The target was a lipoprotein SmpA/OmlA domain-containing protein from Alphaproteobacteria. Its site consisted of strands and adjoining loops, where hydrophobic side chains lay among charged ones.

Target sequence: MTAIRHRRPMFAALALAASLALAGCLHEDSKAEIVKKAEQATTKAELRAALGEPKTLNKVGPLEEWVYEASDGVVRFPILGDRVGPVVTGEKTKN

The binder was an antibody Fv with this starting sequence: VH: EVQLVQSGAEVKKPGSSVKVSCKASGGSFRNDLISWVRQAPGQGLEWMGVIAGYYGMIDYAQKFQGRVTITADESTSTAYMELSSLRSEDTAVYYCARWYKDENGEEYNYWGQGTLVTVSS VL: NFMLTQPHSVSESPGKTVTISCTRSSGSIGDYDVQWYQQRPGSAPTTVIYRNDKRPSGVPDRFSGSIDSSSNSASLTISGLKTEDEADYYCQSYDSSVSVVVFGGGTKLTVL

Backbone model:
Amino acid sequence: MTAIRHRRPMFAALALAASLALAGCLHEDSKAEIVKKAEQATTKAELRAALGEPKTLNKVGPLEEWVYEASDGVVRFPILGDRVGPVVTGEKTKN
Amino acid sequence: EVQLVQSGAEVKKPGSSVKVSCKASGGSFRNDLISWVRQAPGQGLEWMGVIAGYYGMIDYAQKFQGRVTITADESTSTAYMELSSLRSEDTAVYYCARWYKDENGEEYNYWGQGTLVTVSS
Amino acid sequence: NFMLTQPHSVSESPGKTVTISCTRSSGSIGDYDVQWYQQRPGSAPTTVIYRNDKRPSGVPDRFSGSIDSSSNSASLTISGLKTEDEADYYCQSYDSSVSVVVFGGGTKLTVL
């Protein structure tokens, strides 16, 4: 593809770059993307390396729940001790 | 109302196994944890393990690893602790404790009444 | 692993104030919440303090909990001591490094 739309591509490229940067800062990954990024994480350190800090971290005794917000819901990772358990996804209930 | 009701006292011979039940009322929450804690006569509290039944995750105290099995039946809201290869020093009262978040957001342990297990020859 | 050390026994007269200490041997007492349990003879434990300083509904406000990072300890304080407070008291915390719940050794409170 050539720069045939040179005026628009220049502003569009800047706008797209700004949009992508803002989207990344707002944690706009989907549930599926979050699950895929974390699919090989089995420890807290691996989960943090894959996804960064959770939006919410709940602790109850040895159990932790790391909650990540997604564009289409929430993703919860249970952690017992240092071991990451089966991921649970939720829907946003905004019918 | 939150309530934990445990199975009755048992007398066991060395080398056998015991399985104690703990029935919880008041439903299941996502962060509902059941711990097992024992207390030998005249002694303090000793943690044995925990189950996060919603997630199907279990953890055992290292002292009991290999001898204890903790399970749950979600359909009956009942947790179980089985201790194998019983010895006289396993004589104790066995408690279940449920970490439960109530409707007001208070979140602390509720304890069952205890189950005395006596191991004697 | 860390240990939680409590005095073996304490005693005090009705109407007075008693403080039961719970000292953490390694790491910081502030790393995880401390719970306190009361156990009367022949009975199951009951929670009297959770999350360091919070009282369950129904626990009298003369029971209070605190954390002191300088001594690396938690404390249970019972003011206006009553004979019904005579019991064993246990502190409890959590060691995330080995996925274990840790109990203190327990303190027998005698009210004379």

Heavy and light chain residues carry the prefixes H: and L: and are numbered sequentially along each chain, while unprefixed residues belong to the target. All structures and outcomes were computed predictions, untested by experiment.

## Candidate 1: H:M57Y

In CDR-H2, H:Met57 lay across Pro78, Leu80, Arg83, Gly85 and Pro86. Predicted affinity after H:M57Y stood below that of the starting design. Tyrosine reached Leu63 but gave up Pro78 and Arg83, and the binder shifted, separating H:Ala52 from Leu63 and H:Tyr55 from Val88. Flexible methionine probably followed this surface better than a rigid ring could.

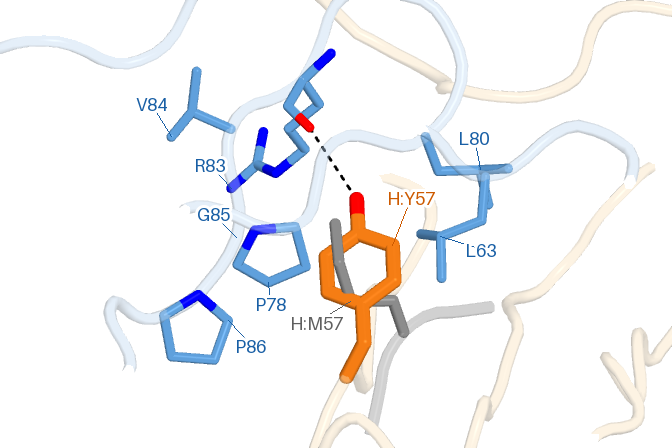
H:M57Y is shown near Leu63, Pro78, Leu80 and Pro86, with the old side chain gray, the new one orange and target residues blue. In every panel, a dashed line is a polar contact in that particular model; the text follows the consensus of the predictions, so the two can differ.

## Candidate 2: H:W99G

H:Trp99, in CDR-H3, rested against Val60. With H:W99G, recognition of the target was expected to improve, and the mutation was kept. Glycine hardly reached Val60, but H:Lys101 gained a hydrogen bond to the backbone of Lys59. Removing the bulky ring may have let the loop settle against that strand.

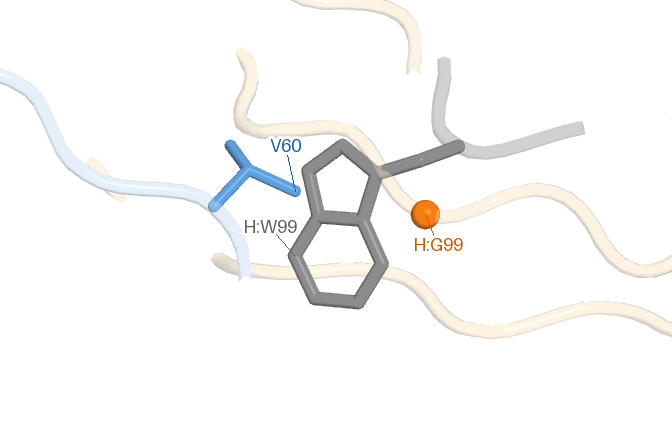
H:W99G is shown beside Val60.

## Candidate 3: L:S96E

In CDR-L3, L:Ser96 shared a backbone-to-backbone hydrogen bond with Asp82. Introducing L:S96E decreased modelled affinity relative to the best design so far, so serine stayed. The pose moved and that bond disappeared, while glutamate formed a salt bridge with Lys44 and approached Glu64. The lost bond and the repulsion between acids plausibly outweighed the new charge pair.

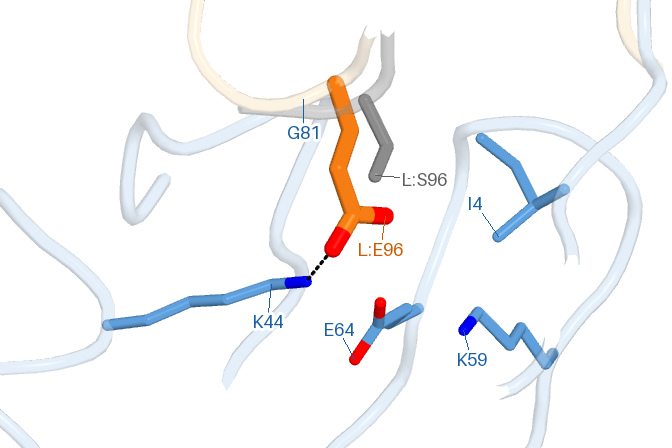
L:S96E is shown with Lys44, Lys59 and Glu64, the old binder overlaid on the new pose.

## Candidate 4: L:S97H

Neighbouring L:Ser97 only grazed Gly81 and Asp82. Versus the best design so far, the L:S97H variant was predicted to be the stronger binder, and it was carried forward. Histidine made no lasting contact with the target, although H:Arg30 now leaned on Arg76 elsewhere. The local contacts did not explain the gain.

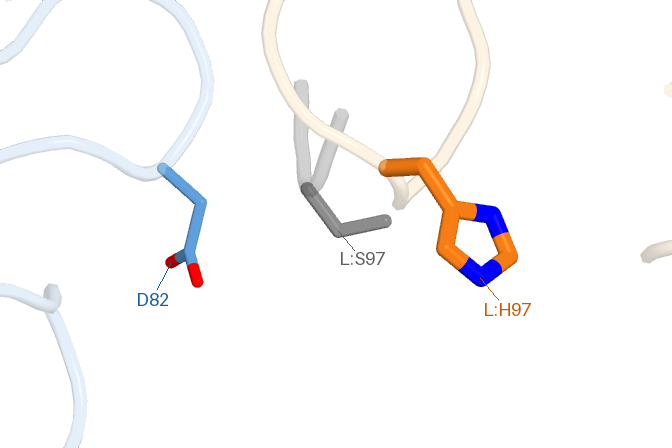
L:S97H is shown with Asp82.

## Candidate 5: H:R30W

H:Arg30, in CDR-H1, formed a salt bridge with Glu65 and lay against both it and the like-charged Arg76. Computed affinity after H:R30W fell below that of the best design so far, and arginine was retained. Tryptophan found no stable partner, though H:Tyr55 picked up Leu63. The salt bridge had probably been worth more than any repulsion from Arg76 cost.

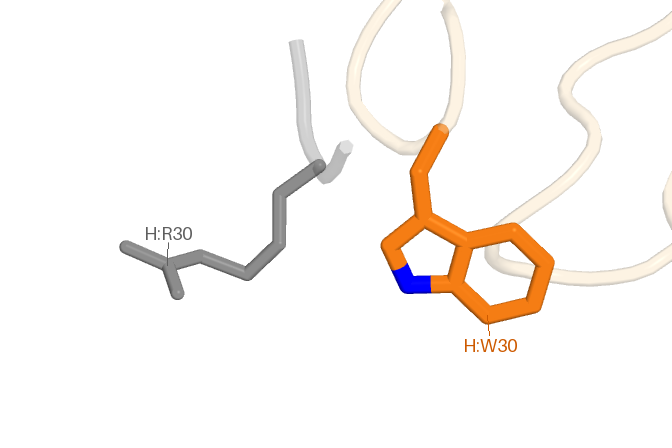
H:R30W is shown with the old binder overlaid on the new pose and no target residue near enough to draw.

## Candidate 6: H:A52V

The methyl group of H:Ala52, in CDR-H2, touched Leu63. With H:A52V, recognition was predicted to deteriorate sharply from the best design so far, so alanine remained. Valine contacted both Leu63 and Leu80, but H:Arg30 lost its salt bridge to Glu65 and its contact with Arg76, and H:Lys101 lost its hydrogen bond to Lys59. These indirect losses, more than valine's own packing, may have caused the drop.

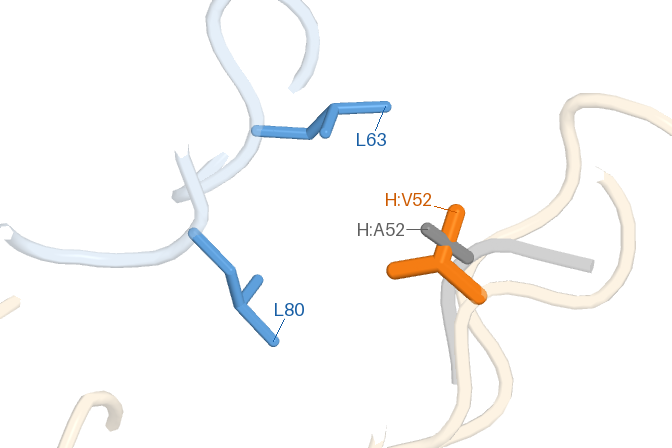
H:A52V is shown with Leu63 and Leu80.

## Candidate 7: H:N31L

H:Asn31, in CDR-H1, merely brushed Asn58, Val60, Leu63 and Glu65. Introducing H:N31L increased predicted affinity, giving a new best design so far. Leucine settled against Asn58, Leu63 and Glu65. Its nonpolar side chain likely buried surface that the amide had covered only loosely, since even polar neighbours offer carbon atoms for packing.

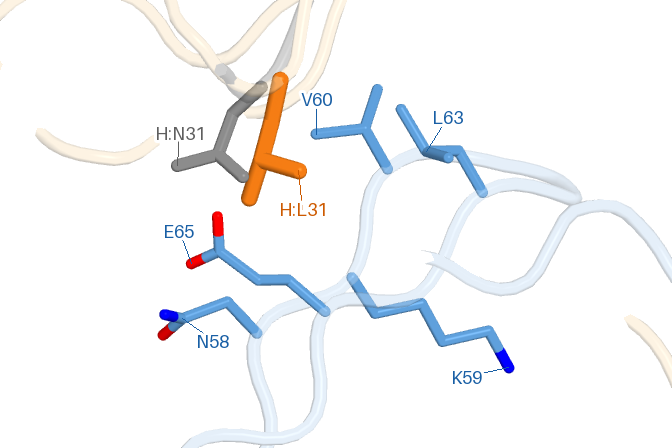
H:N31L is shown among Asn58, Val60, Leu63 and Glu65.

## Candidate 8: H:E107D

In CDR-H3, H:Glu107 made only faint contact with Val60 and Gly61. Versus the best design so far, the H:E107D variant was modelled as about an equally good binder, and it was not adopted. The shorter acid sat against Val60, while H:Val50 lost touch with Leu80. The charge was conserved, and the packing changes may have cancelled.

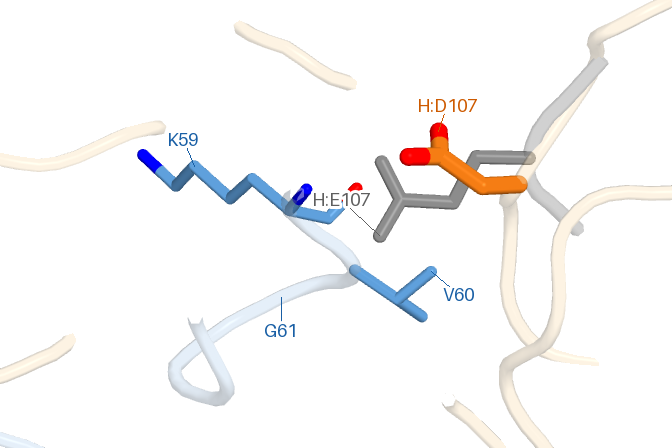
H:E107D is shown near Lys59, Val60 and Gly61.

## Candidate 9: L:H97D

L:His97 lay just within reach of Asp82. Predicted affinity after L:H97D stood roughly level with that of the best design so far, and histidine stayed. Aspartate formed a salt bridge with Lys44. Hydrogen bonds also appeared from L:Tyr94 to the Gly61 backbone, and from L:Ser96 to Lys44 and the Asp82 backbone. Repulsion between the new acid and Asp82, along with H:Leu31 parting from Leu63, perhaps offset these gains.

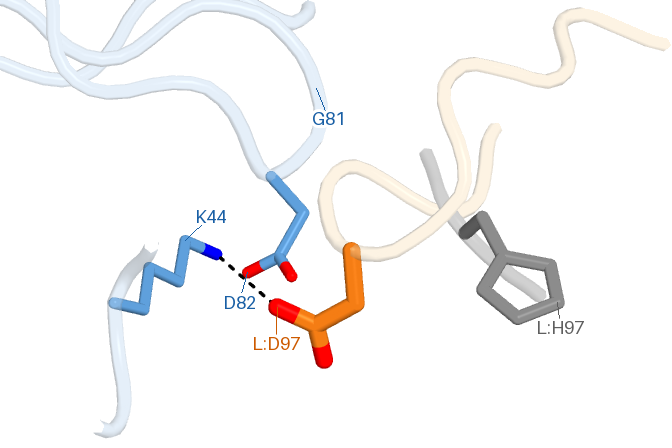
L:H97D is shown with Lys44, Gly81 and Asp82.

## Candidate 10: L:Y94L

L:Tyr94, in CDR-L3, covered Gly61 and Pro62. With L:Y94L, recognition was expected to continue much as in the best design so far, which kept its tyrosine. Leucine held only Pro62, suggesting that a nonpolar contact there sufficed without an aromatic ring.

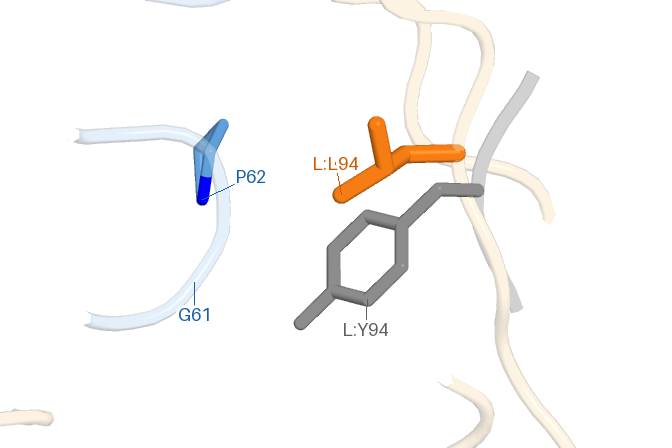
L:Y94L is shown beside Gly61 and Pro62.

## Candidate 11: L:S99R

Also in CDR-L3, L:Ser99 skimmed Pro62, Leu80 and Gly81. Introducing L:S99R left computed affinity essentially unchanged, and the mutation was set aside. Arginine came near the positive Arg83 and gained no favorable contact. Its long side chain may have had enough freedom to soften the repulsion.

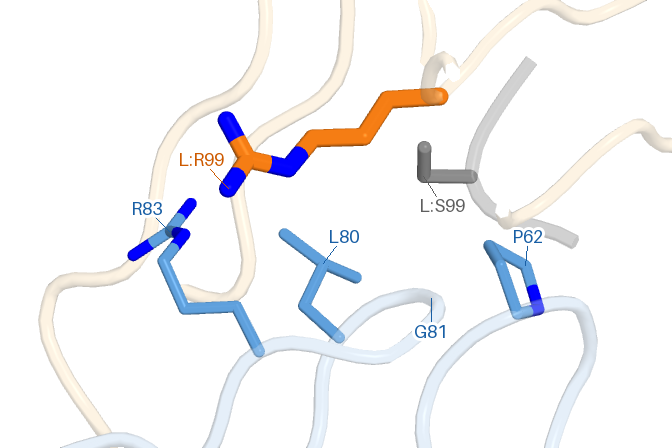
L:S99R is shown with Pro62, Leu80, Gly81 and Arg83.

## Candidate 12: H:E107P

H:Glu107 still sat at the fringe of Val60 and Gly61. Versus the best design so far, the H:E107P variant was predicted to bind about equally well, and it was not kept. Proline scarcely met Lys59, L:Arg51 gained a hydrogen bond to that residue's backbone, and H:Leu31 lost Leu63. With both aspartate and proline tolerated, this side chain probably contributed little.

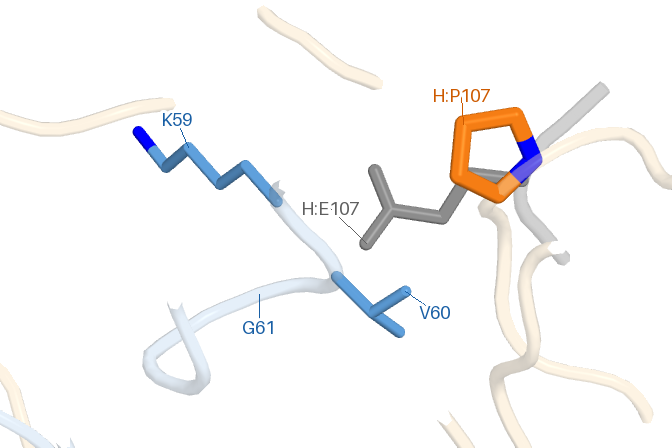
H:E107P is shown near Lys59, Val60 and Gly61.

## Candidate 13: H:A52V

H:Ala52, still touching Leu63, was again changed to valine, now in a design carrying H:Leu31. Modelled affinity after H:A52V stood about level with that of the best design so far, and alanine was retained. Valine again reached Leu63 and Leu80, while H:Leu31 and H:Leu33 lost Leu63. Unlike in candidate 6, the polar bonds of H:Arg30 and H:Lys101 survived, which may explain why the same mutation fared differently in a different background.

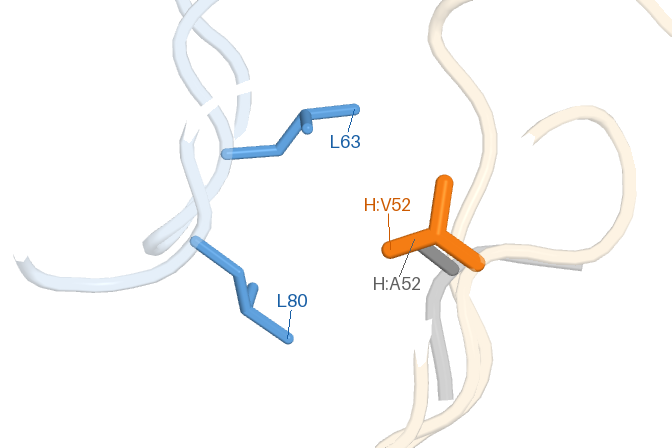
H:A52V is shown beside Leu63 and Leu80.

## Candidate 14: H:L33M

H:Leu33, in CDR-H1, nestled against Val60, Pro62 and Leu63. With H:L33M, recognition was predicted to remain about that of the best design so far, so leucine stayed. Methionine kept Pro62 and Leu63 but not Val60, and H:Leu31 slipped off Leu63. A hydrophobic residue of similar size apparently served as well.

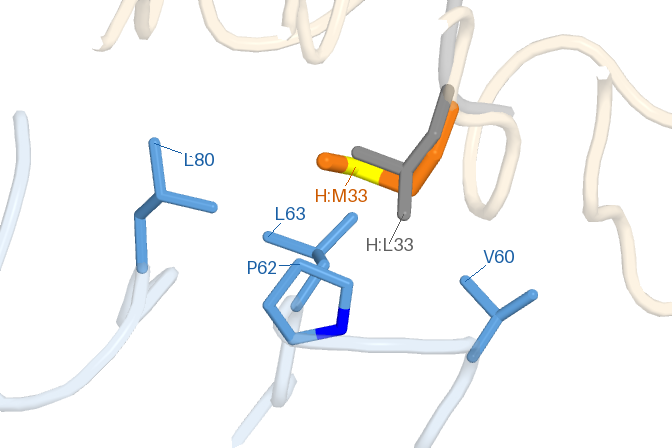
H:L33M is shown with Val60, Pro62, Leu63 and Leu80.

## Candidate 15: H:G99V

H:Gly99 had only marginal contact with Val60. Introducing H:G99V left predicted affinity about unchanged, and glycine was retained. Valine met Val60 and H:Lys101 lay against Lys59, but H:Leu31 lost Leu63 and H:Val50 lost Leu80. The position seemed to accommodate a modest side chain more readily than tryptophan.

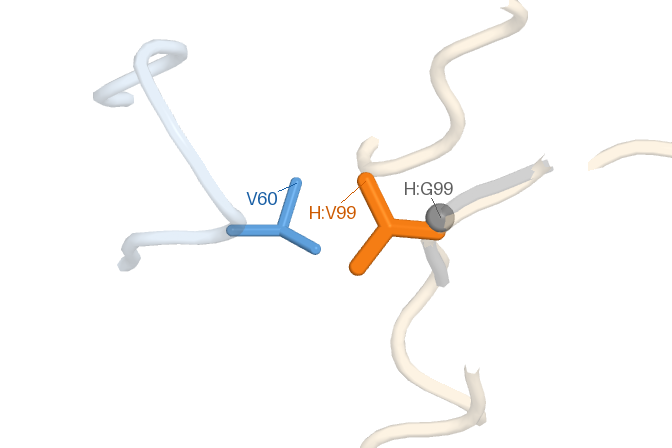
H:G99V is shown beside Val60.

## The design and its target

The best design overall was candidate 7, which carried H:N31L/H:W99G/L:S97H and was predicted to bind far better than the start.

Final sequence: VH: EVQLVQSGAEVKKPGSSVKVSCKASGGSFRLDLISWVRQAPGQGLEWMGVIAGYYGMIDYAQKFQGRVTITADESTSTAYMELSSLRSEDTAVYYCARGYKDENGEEYNYWGQGTLVTVSS VL: NFMLTQPHSVSESPGKTVTISCTRSSGSIGDYDVQWYQQRPGSAPTTVIYRNDKRPSGVPDRFSGSIDSSSNSASLTISGLKTEDEADYYCQSYDSHVSVVVFGGGTKLTVL

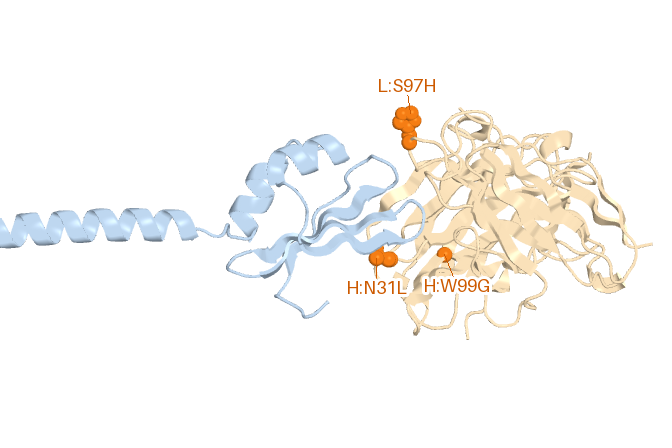
The whole final complex is shown with the target pale blue, the binder pale orange and side chains that differ from the start as orange spheres.

The predictions favored hydrophobic side chains of moderate size around Val60, Pro62 and Leu63: leucine at H:31, leucine or methionine at H:33, and tyrosine or leucine at L:94. Alanine was the safer choice at H:52. Across Pro78, Leu80 and Pro86 they favored flexible H:Met57, with H:Val50 and H:Asp59 also meeting Leu80.

Polar contacts complemented this packing. H:Arg30 paired with Glu65, H:Tyr55 hydrogen-bonded to the same acid while covering Pro78 and Val88, H:Lys101 bonded to the Lys59 backbone, and the H:Ile58 backbone bonded to Arg83. Of these positions, only H:30 was varied.

The predictions also preferred a small residue at H:99 and histidine or aspartate at L:97, and were indifferent to the changes tried at H:107 and L:99. They disfavored tryptophan at H:30 or H:99, tyrosine at H:57, glutamate at L:96, and added packing that came at the expense of the bonds to Glu65 and Lys59.